A methionine in a loop of the target, a HIT domain-containing protein, sits at the heart of this site, among greasy side chains and exposed backbone. A 76-residue minibinder meets that surface mainly with three strands.

Target sequence: MTEVNQKTAYDDNNIFAKMLDGDIPCHKVYEDDKTLAFMDIMPQAKGHVLVIPKQKAVDLVDLEPEYAAAVLMTAKKVMQAQRQVFDREGVIQMQLNGSQAGQTVFHYHVHLIPSSIHELGRHAVTQADQGELADIAKRLATAISAA

Starting binder: GEVRLVFRPKKDNLFVFIGRQNEIGLFPYIDVIKISTKKSKTVDYSKDDVEVRVTVIRDNEKDKVYVDYELRIKNQ

Predicted starting complex, target first:
């Protein structure tokens, strides 16, 4: 062991912290007292949503039980809405812990991607039109409210 | 992996999201630049091998904002 492998400290300047503070805009899908769900603006597929806790946690190990449960419940609501809006059952749920696993924003976040695991990274990700993202967010939010 | 920029104007600001594709095809955000659109200006950004120059031009007579950019990846 050549060094102490220190856990990544939470950096209050990360992009998701700034979104929670209102400094950076997002296309909101759902929000409650513990979580925020919003559209990924560089999506892997139409309807790609991110779900984050309002707790400042880097990865799963940092996440308090009540926030972990809240994120999962929000992810469930979003996934049900994605299935309805896109008429598709298959949705990838993915979360990465640490840079060695591929995490690059060090605020715990869950990807919900209406796509196949066999298609990830195979197609060029096109920039989504901001108007289209706003429309999708509204449709998903409506579906969540009607459930 | 590939670096991509997404430009989002909102009110009197331009937000420039910088994402970088990882091995599984996701584009995690690596940074965001916030630029006022009230006056013409050029903003330079540099982190690791990523260099971005964004120029905002305010045309007060036409009440329009024009945006130009340069993206450079060093040591590719």
């Amino acid at each position: 062991m050549t060094e102490v492998n220190q856990k990544t400290a939470y950096d209050d300047n990360n992009i998701f912290a700034k979104m929670l503070d209102g400094d950076i805009p997002c296309h909101k899908v759902y929000e409650d007292d513990k979580t925020l769900a919003f559209m990924d603006i560089m999506p892997q597929a139409k309807g790609h949503v991110l779900v984050i806790p309002k707790q400042k946690a880097v990865d799963l190990v940092d996440l308090e039980p009540e926030y972990a449960a809240a994120v999962l419940m929000t992810a469930k609501k979003v996934m049900q809405a994605q299935r309805q809006v896109f008429d598709r059952e298959g949705v990838i749920q993915m979360q990465l812990n640490g840079s060695q696993a591929g995490q690059t924003v060090f605020h715990y976040h869950v990807h919900l991607i209406p796509s196949s695991i066999h298609e990830l990274g195979r197609h060029a990700v096109t920039q989504a039109d901001q108007g289209e993202l706003a429309d999708i967010a509204k449709r998903l939010a409506t579906a969540i409210s009607a459930a | 992996g590939e670096v991509r920029l997404v430009f989002r104007p909102k009110k009197d600001n331009l937000f420039v999201f910088i994402g970088r594709q990882n091995e599984i095809g996701l584009f995690p955000y690596i940074d965001v630049i916030k630029i006022s659109t009230k006056k013409s200006k050029t903003v330079d950004y540099s982190k690791d091998d990523v260099e971005v120059r964004v120029t905002v031009i305010r045309d007060n007579e036409k009440d329009k904002v024009y945006v130009d950019y340069e993206l450079r990846i060093k040591n590719q």

Every structure and binding verdict here is computed, and none is measured. Each candidate changes the binder and is compared with the baseline, the best design so far.

## Candidate 1: position 19

The binder's Gly19, on its second strand, grazes that methionine, the target's Met42. What is the expected binding outcome of Gly19→Ala?

Result: Probably diminished binding. The variant has no reliable pose, so contacts cannot explain the cost of one methyl group. The baseline stands.

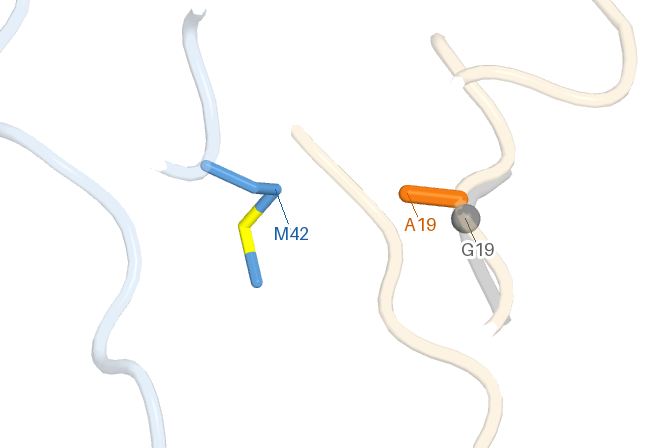
Gly19→Ala near the target's Met42, with the old side chain gray, the new one orange and target residues blue. The close-ups each come from a single predicted structure, whose polar contacts are dashed; a bond that most other predictions lack is treated as absent in the text.

## Candidate 2: position 46

Ser46, on the binder's fourth strand, makes no lasting target contact. True or false: Ser46→Lys would boost predicted affinity.

Result: False; it stays about level. Lysine also finds no partner, which probably explains why, although a few contacts shift elsewhere. We keep serine.

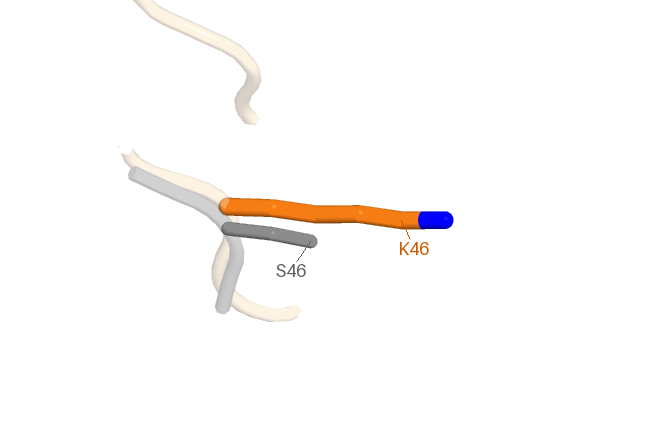
Ser46→Lys, with no target residue close enough to draw.

## Candidate 3: position 32

Val32, on the binder's third strand, rests against the target's Ile15 and Ile24. Is Val32→Lys predicted to be affinity-enhancing, affinity-reducing or neutral?

Result: Strongly affinity-reducing, with no dependable pose. Two isoleucines offer a charge no compensation for lost water, so this spot likely wants a nonpolar partner. Valine stays.

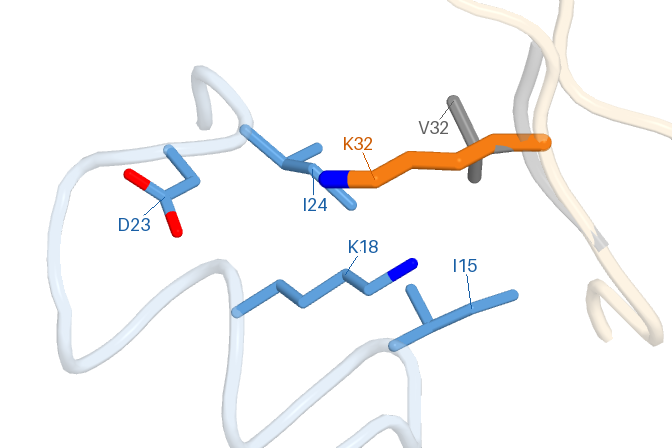
Val32→Lys laid onto the earlier design's pose, with the target's Ile15, Lys18, Asp23 and Ile24.

## Candidate 4: position 28

Pro28, also on the third strand, leans on the target's Thr104. Can you tell whether Pro28→Gln improves or worsens predicted binding?

Result: It improves it greatly, and becomes the baseline. Glutamine keeps the Thr104 contact and hydrogen-bonds to the backbone of the target's Gly102. Next door, the binder's Tyr29 gains a backbone hydrogen bond to Thr104 and reaches the target's Leu50, while contacts with the target's Gln44 fade. Proline lacks a backbone NH and restricts a strand's shape, so replacing it may let this stretch settle against the target's loop.

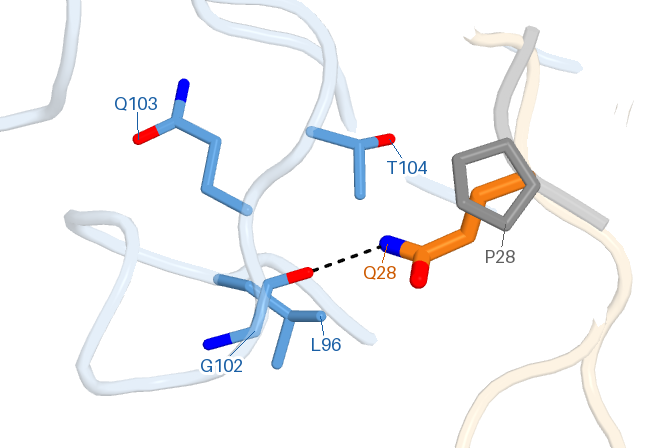
Pro28→Gln with the target's Leu96, Gly102, Gln103 and Thr104.

## Candidate 5: positions 8, 17 and 29

The binder's Arg8 touches the target's Pro25, His27 and Gln130, and its Phe17 covers the target's Ile15, Ile24 and Ile41. Its Tyr29 nestles among the target's Ile15, Phe16, Met19, Ile41, Met42 and Leu50, hydrogen-bonding to the Ile41 backbone. How should Arg8→His with Phe17→Lys and Tyr29→Leu rank in predicted binding?

Result: Far below the baseline, which holds. His8 keeps its neighbors and adds a hydrogen bond to Gln130. Lys17 bonds to the Pro25 backbone but retains only Ile41 of its isoleucines, and Leu29 touches just Ile15 and Ile41. Losing two aromatic rings is the likely cost, though we cannot apportion it.

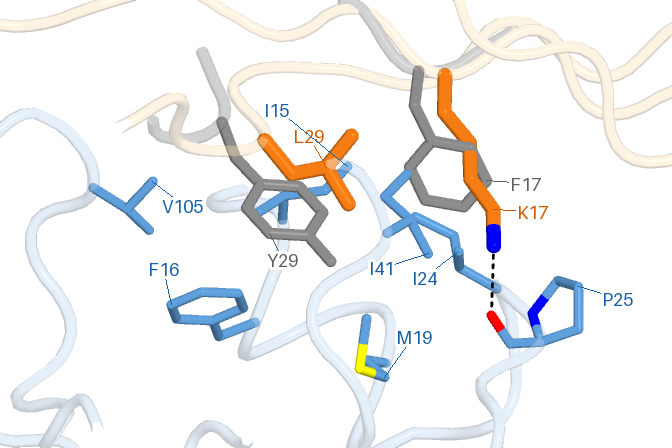
Tyr29→Leu and Phe17→Lys with the target's Ile15, Phe16, Met19, Ile24, Pro25 and Ile41.

## Candidate 6: position 17

The binder's Phe17, on the second strand, spans three target isoleucines. What binding outcome do we expect from Phe17→Met alone?

Result: Probably much diminished binding, and no convincing pose emerges. Methionine is nonpolar too, so greasiness seems insufficient; the broad, rigid ring probably matters. Phenylalanine remains.

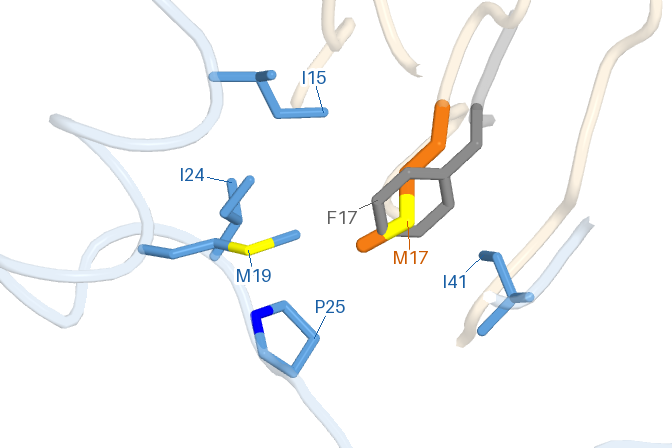
Phe17→Met with the target's Ile15, Met19, Ile24, Pro25 and Ile41.

## Candidate 7: positions 10, 26 and 29

The binder's Lys10 touches the target's Pro25, its Leu26 meets the target's His111, and its Tyr29 fills the pocket beside the target's Phe16. True or false: Lys10→Met, Leu26→Arg and Tyr29→Leu together would raise predicted affinity.

Result: False; it falls sharply, and we discard all three. Met10 keeps Pro25, while Arg26 trades His111 for the target's Met94. Leu29 loses tyrosine's hydrogen bonds and its reach to the target's Phe16, Met19 and Leu50. An underfilled pocket is plausible, but the arginine may share the blame.

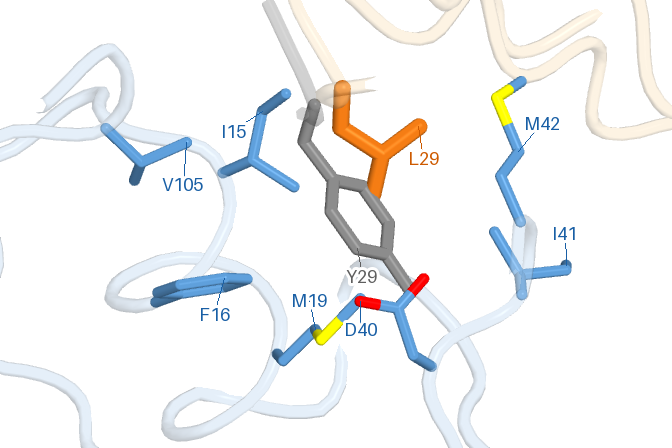
Tyr29→Leu with the target's Ile15, Phe16, Met19, Asp40, Ile41 and Met42.

## Candidate 8: positions 4, 18 and 24

The binder's Arg4 hydrogen-bonds to the backbone of the target's Val125 and Thr126. Its Ile18 skims the target's Met42, and its Ile24, in a loop, contacts the target's Met94. Would you classify Arg4→Thr with Ile18→Trp and Ile24→Tyr as enhancing, reducing or neutral for predicted affinity?

Result: Strongly reducing, so none is kept. Thr4 touches Met42 but loses both hydrogen bonds, and Trp18 finds no stable partner. Tyr24 leaves Met94 and pairs backbones with the target's Gly121. The binder's Tyr29 also loses part of its pocket, suggesting a disturbed fit that we cannot pin on one change.

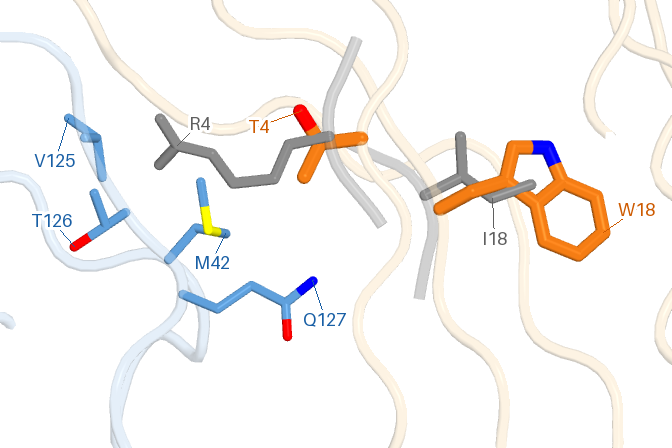
Arg4→Thr and Ile18→Trp with the target's Met42, Val125, Thr126 and Gln127.

## Candidate 9: positions 25, 28 and 29

The binder's Gly25 lies lightly against the target's Gln44, Gly121 and Ala124, while its Gln28 and Tyr29 hold the target's Gly102–Thr104 loop. Do Gly25→Phe, Gln28→Val and Tyr29→Ile improve or worsen modelled binding?

Result: They worsen it greatly, leaving no trustworthy pose. Valine and isoleucine have no side-chain hydrogen bonds to offer, and phenylalanine may crowd glycine's spot. Any of these could be responsible, and the baseline is unchanged.

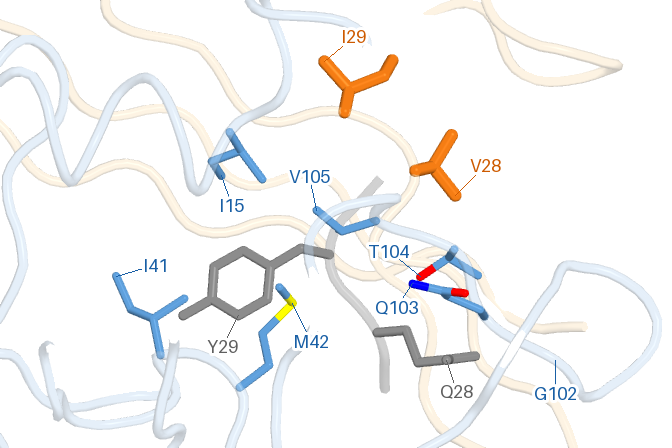
Tyr29→Ile and Gln28→Val laid onto the earlier design's pose, with the target's Ile15, Ile41, Met42, Gly102 and Thr104.

## Candidate 10: position 61

Glu61 sits in a binder loop with no persistent target contact. Where should Glu61→Asp rank in predicted binding?

Result: About level with the baseline, which we retain. Aspartate keeps the charge and likewise touches nothing on the target, so there is probably little to gain or lose.

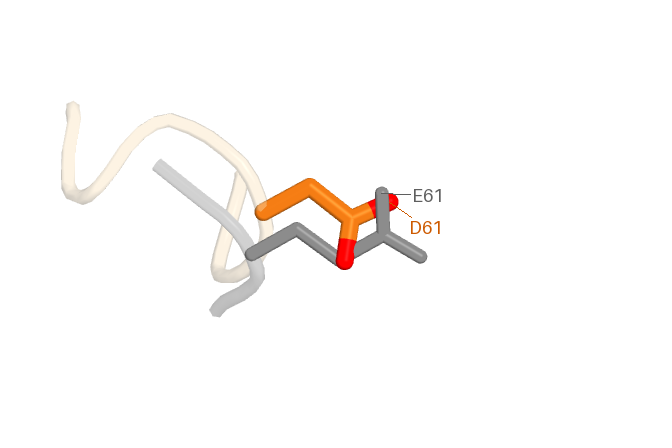
Glu61→Asp, with no target residue within drawing range.

## Candidate 11: position 31

Asp31, on the binder's third strand, only brushes the target's Ile15. What is the expected effect of Asp31→Ser on binding?

Result: Probably diminished binding, so aspartate stays. Serine makes no regular contact, and the binder's Tyr29 slips from the target's Met19 and Leu50. The acidic side chain may help position the strand, but its own contacts do not explain the loss.

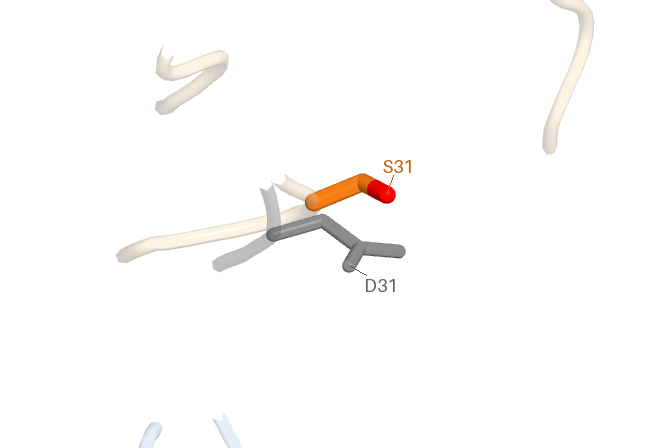
Asp31→Ser, with no target residue near enough to show.

## Candidate 12: positions 6, 15 and 17

The binder's Val6 lies on the target's Ile41 and Met42, its Phe15 on the target's Pro25, and its Phe17 on the three isoleucines. True or false: Val6→Ile, Phe15→Arg and Phe17→Thr would strengthen predicted binding.

Result: False; it weakens greatly, and no credible pose remains. Two rings over a nonpolar surface give way to polar groups. That fits the earlier loss at position 17, though the individual effects are unresolved. We keep the baseline.

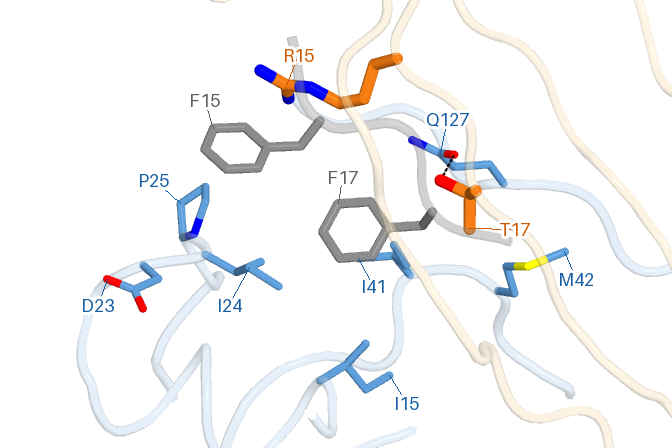
Phe17→Thr and Phe15→Arg with the target's Ile15, Asp23, Ile24, Pro25 and Ile41.

## Candidate 13: position 26

Leu26, on the binder's third strand, presses against the target's His111. Is Leu26→Glu expected to enhance affinity, reduce it or be neutral?

Result: It reduces it markedly and is dropped. Glutamate hydrogen-bonds to His111 and touches the target's Gln44, but comes close to the target's negatively charged Asp40. Repulsion and the cost of burying a charge probably outweigh the new bond.

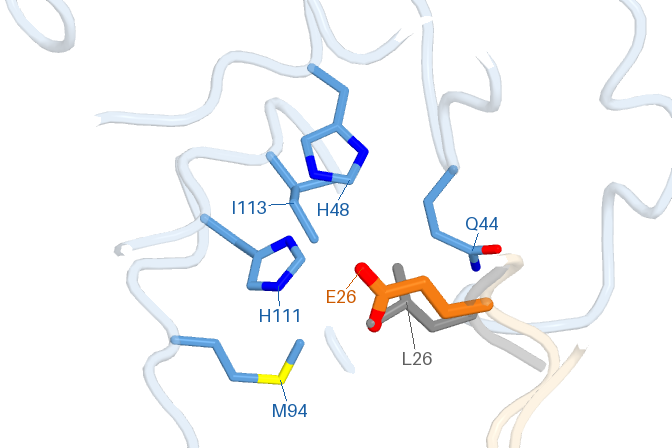
Leu26→Glu with the target's Gln44, His48, Met94, His111 and Ile113.

## Candidate 14: position 19

The binder's Gly19 still makes only glancing contact with the target's Met42. Can you say whether Gly19→Met improves or worsens predicted binding?

Result: It improves it, giving a new baseline. The methionine settles onto the target's Ile41 and Met42, and the binder's Phe27 regains the target's Val125. A long, flexible side chain may reach a surface that alanine could not, although alanine was tried before Pro28→Gln.

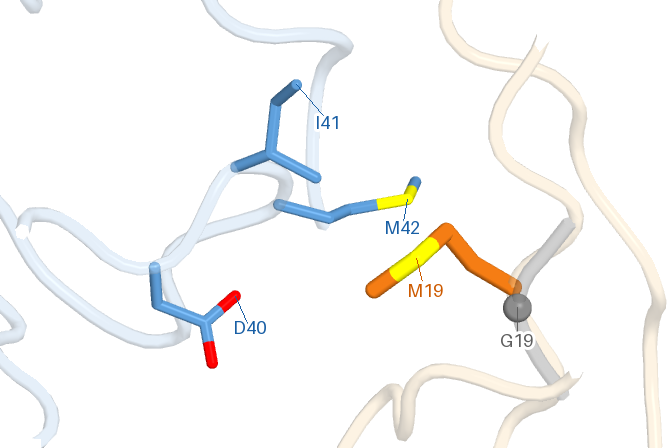
Gly19→Met with the target's Asp40, Ile41 and Met42.

## Candidate 15: positions 8, 19 and 30

The binder's Arg8 lies along the target's Pro25, His27 and Gln130, now hydrogen-bonding to His27. Its Met19 covers the target's Ile41 and Met42, and its Ile30 touches the target's Thr104. How should Arg8→Met with Met19→Lys and Ile30→Val rank in predicted binding?

Result: Roughly level with the baseline, so none is adopted. Met8 keeps the packing without the hydrogen bond, and Val30 leaves Thr104. Lys19 gives up Ile41 but holds Met42 and forms a salt bridge with the target's Asp40. Gains and losses may cancel.

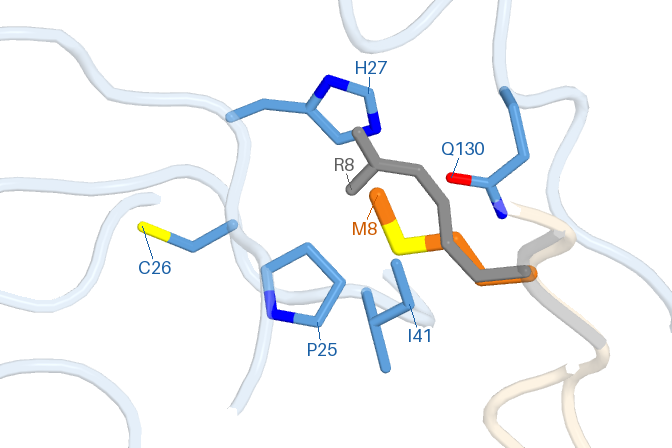
Arg8→Met with the target's Pro25, Cys26, His27, Ile41 and Gln130.

## Candidate 16: positions 8, 10 and 31

The binder's Arg8 contacts the target's Pro25, His27 and Gln130, its Lys10 also meets Pro25, and its Asp31 grazes the target's Ile15. What binding outcome is expected from Arg8→Met, Lys10→His and Asp31→Glu?

Result: Probably improved binding, and all three carry forward. Met8 and His10 keep the same packing partners, and Glu31 still only grazes Ile15. No contact is gained, so the contacts leave the improvement unexplained. Shedding positive charge near Pro25 might help, but no single change earns the credit.

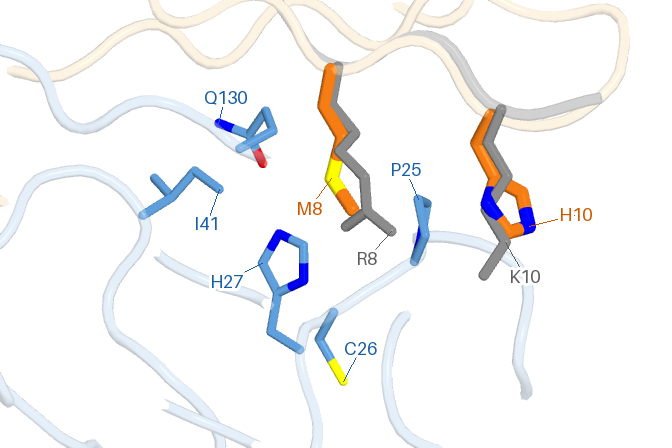
Arg8→Met and Lys10→His with the target's Pro25, Cys26, His27, Ile41 and Gln130.

## What the target favors

The best design is candidate 16, carrying Arg8→Met, Lys10→His, Gly19→Met, Pro28→Gln and Asp31→Glu. It is predicted to bind far better than the start, with a confidently modelled interface.

Final binder: GEVRLVFMPHKDNLFVFIMRQNEIGLFQYIEVIKISTKKSKTVDYSKDDVEVRVTVIRDNEKDKVYVDYELRIKNQ

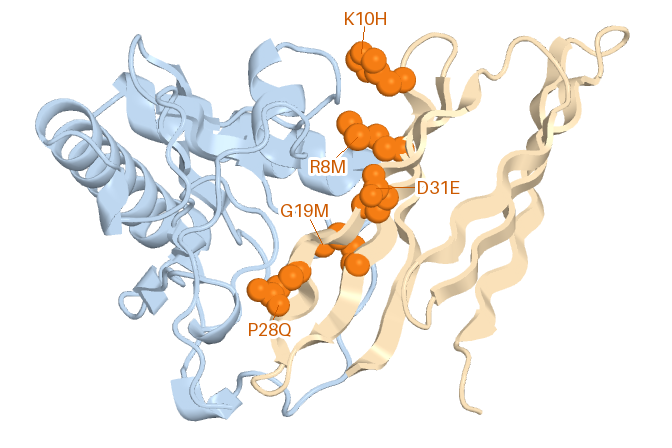
The final complex, target pale blue and binder pale orange, with side chains that differ from the start as orange spheres.

The predictions favor nonpolar cover for the target's Ile15, Ile24, Ile41 and Met42: on the binder, a ring at 17, valine at 32 and a long side chain such as methionine at 19. Glutamine suits binder position 28, facing the target's Gly102–Thor104 loop. Beside it, the binder's Tyr29 both fills a pocket and bonds to target backbone; every replacement fared poorly, though always alongside other changes.

At the rim, the models accept methionine at binder position 8 and histidine at 10, and appear to prefer an acid at 31. The changes at 46 and 61, away from the target, matter little. The predictions argue against charge at binder positions 26 and 32, a tiny side chain such as alanine at 19, and giving up the aromatic rings at 17 and 29.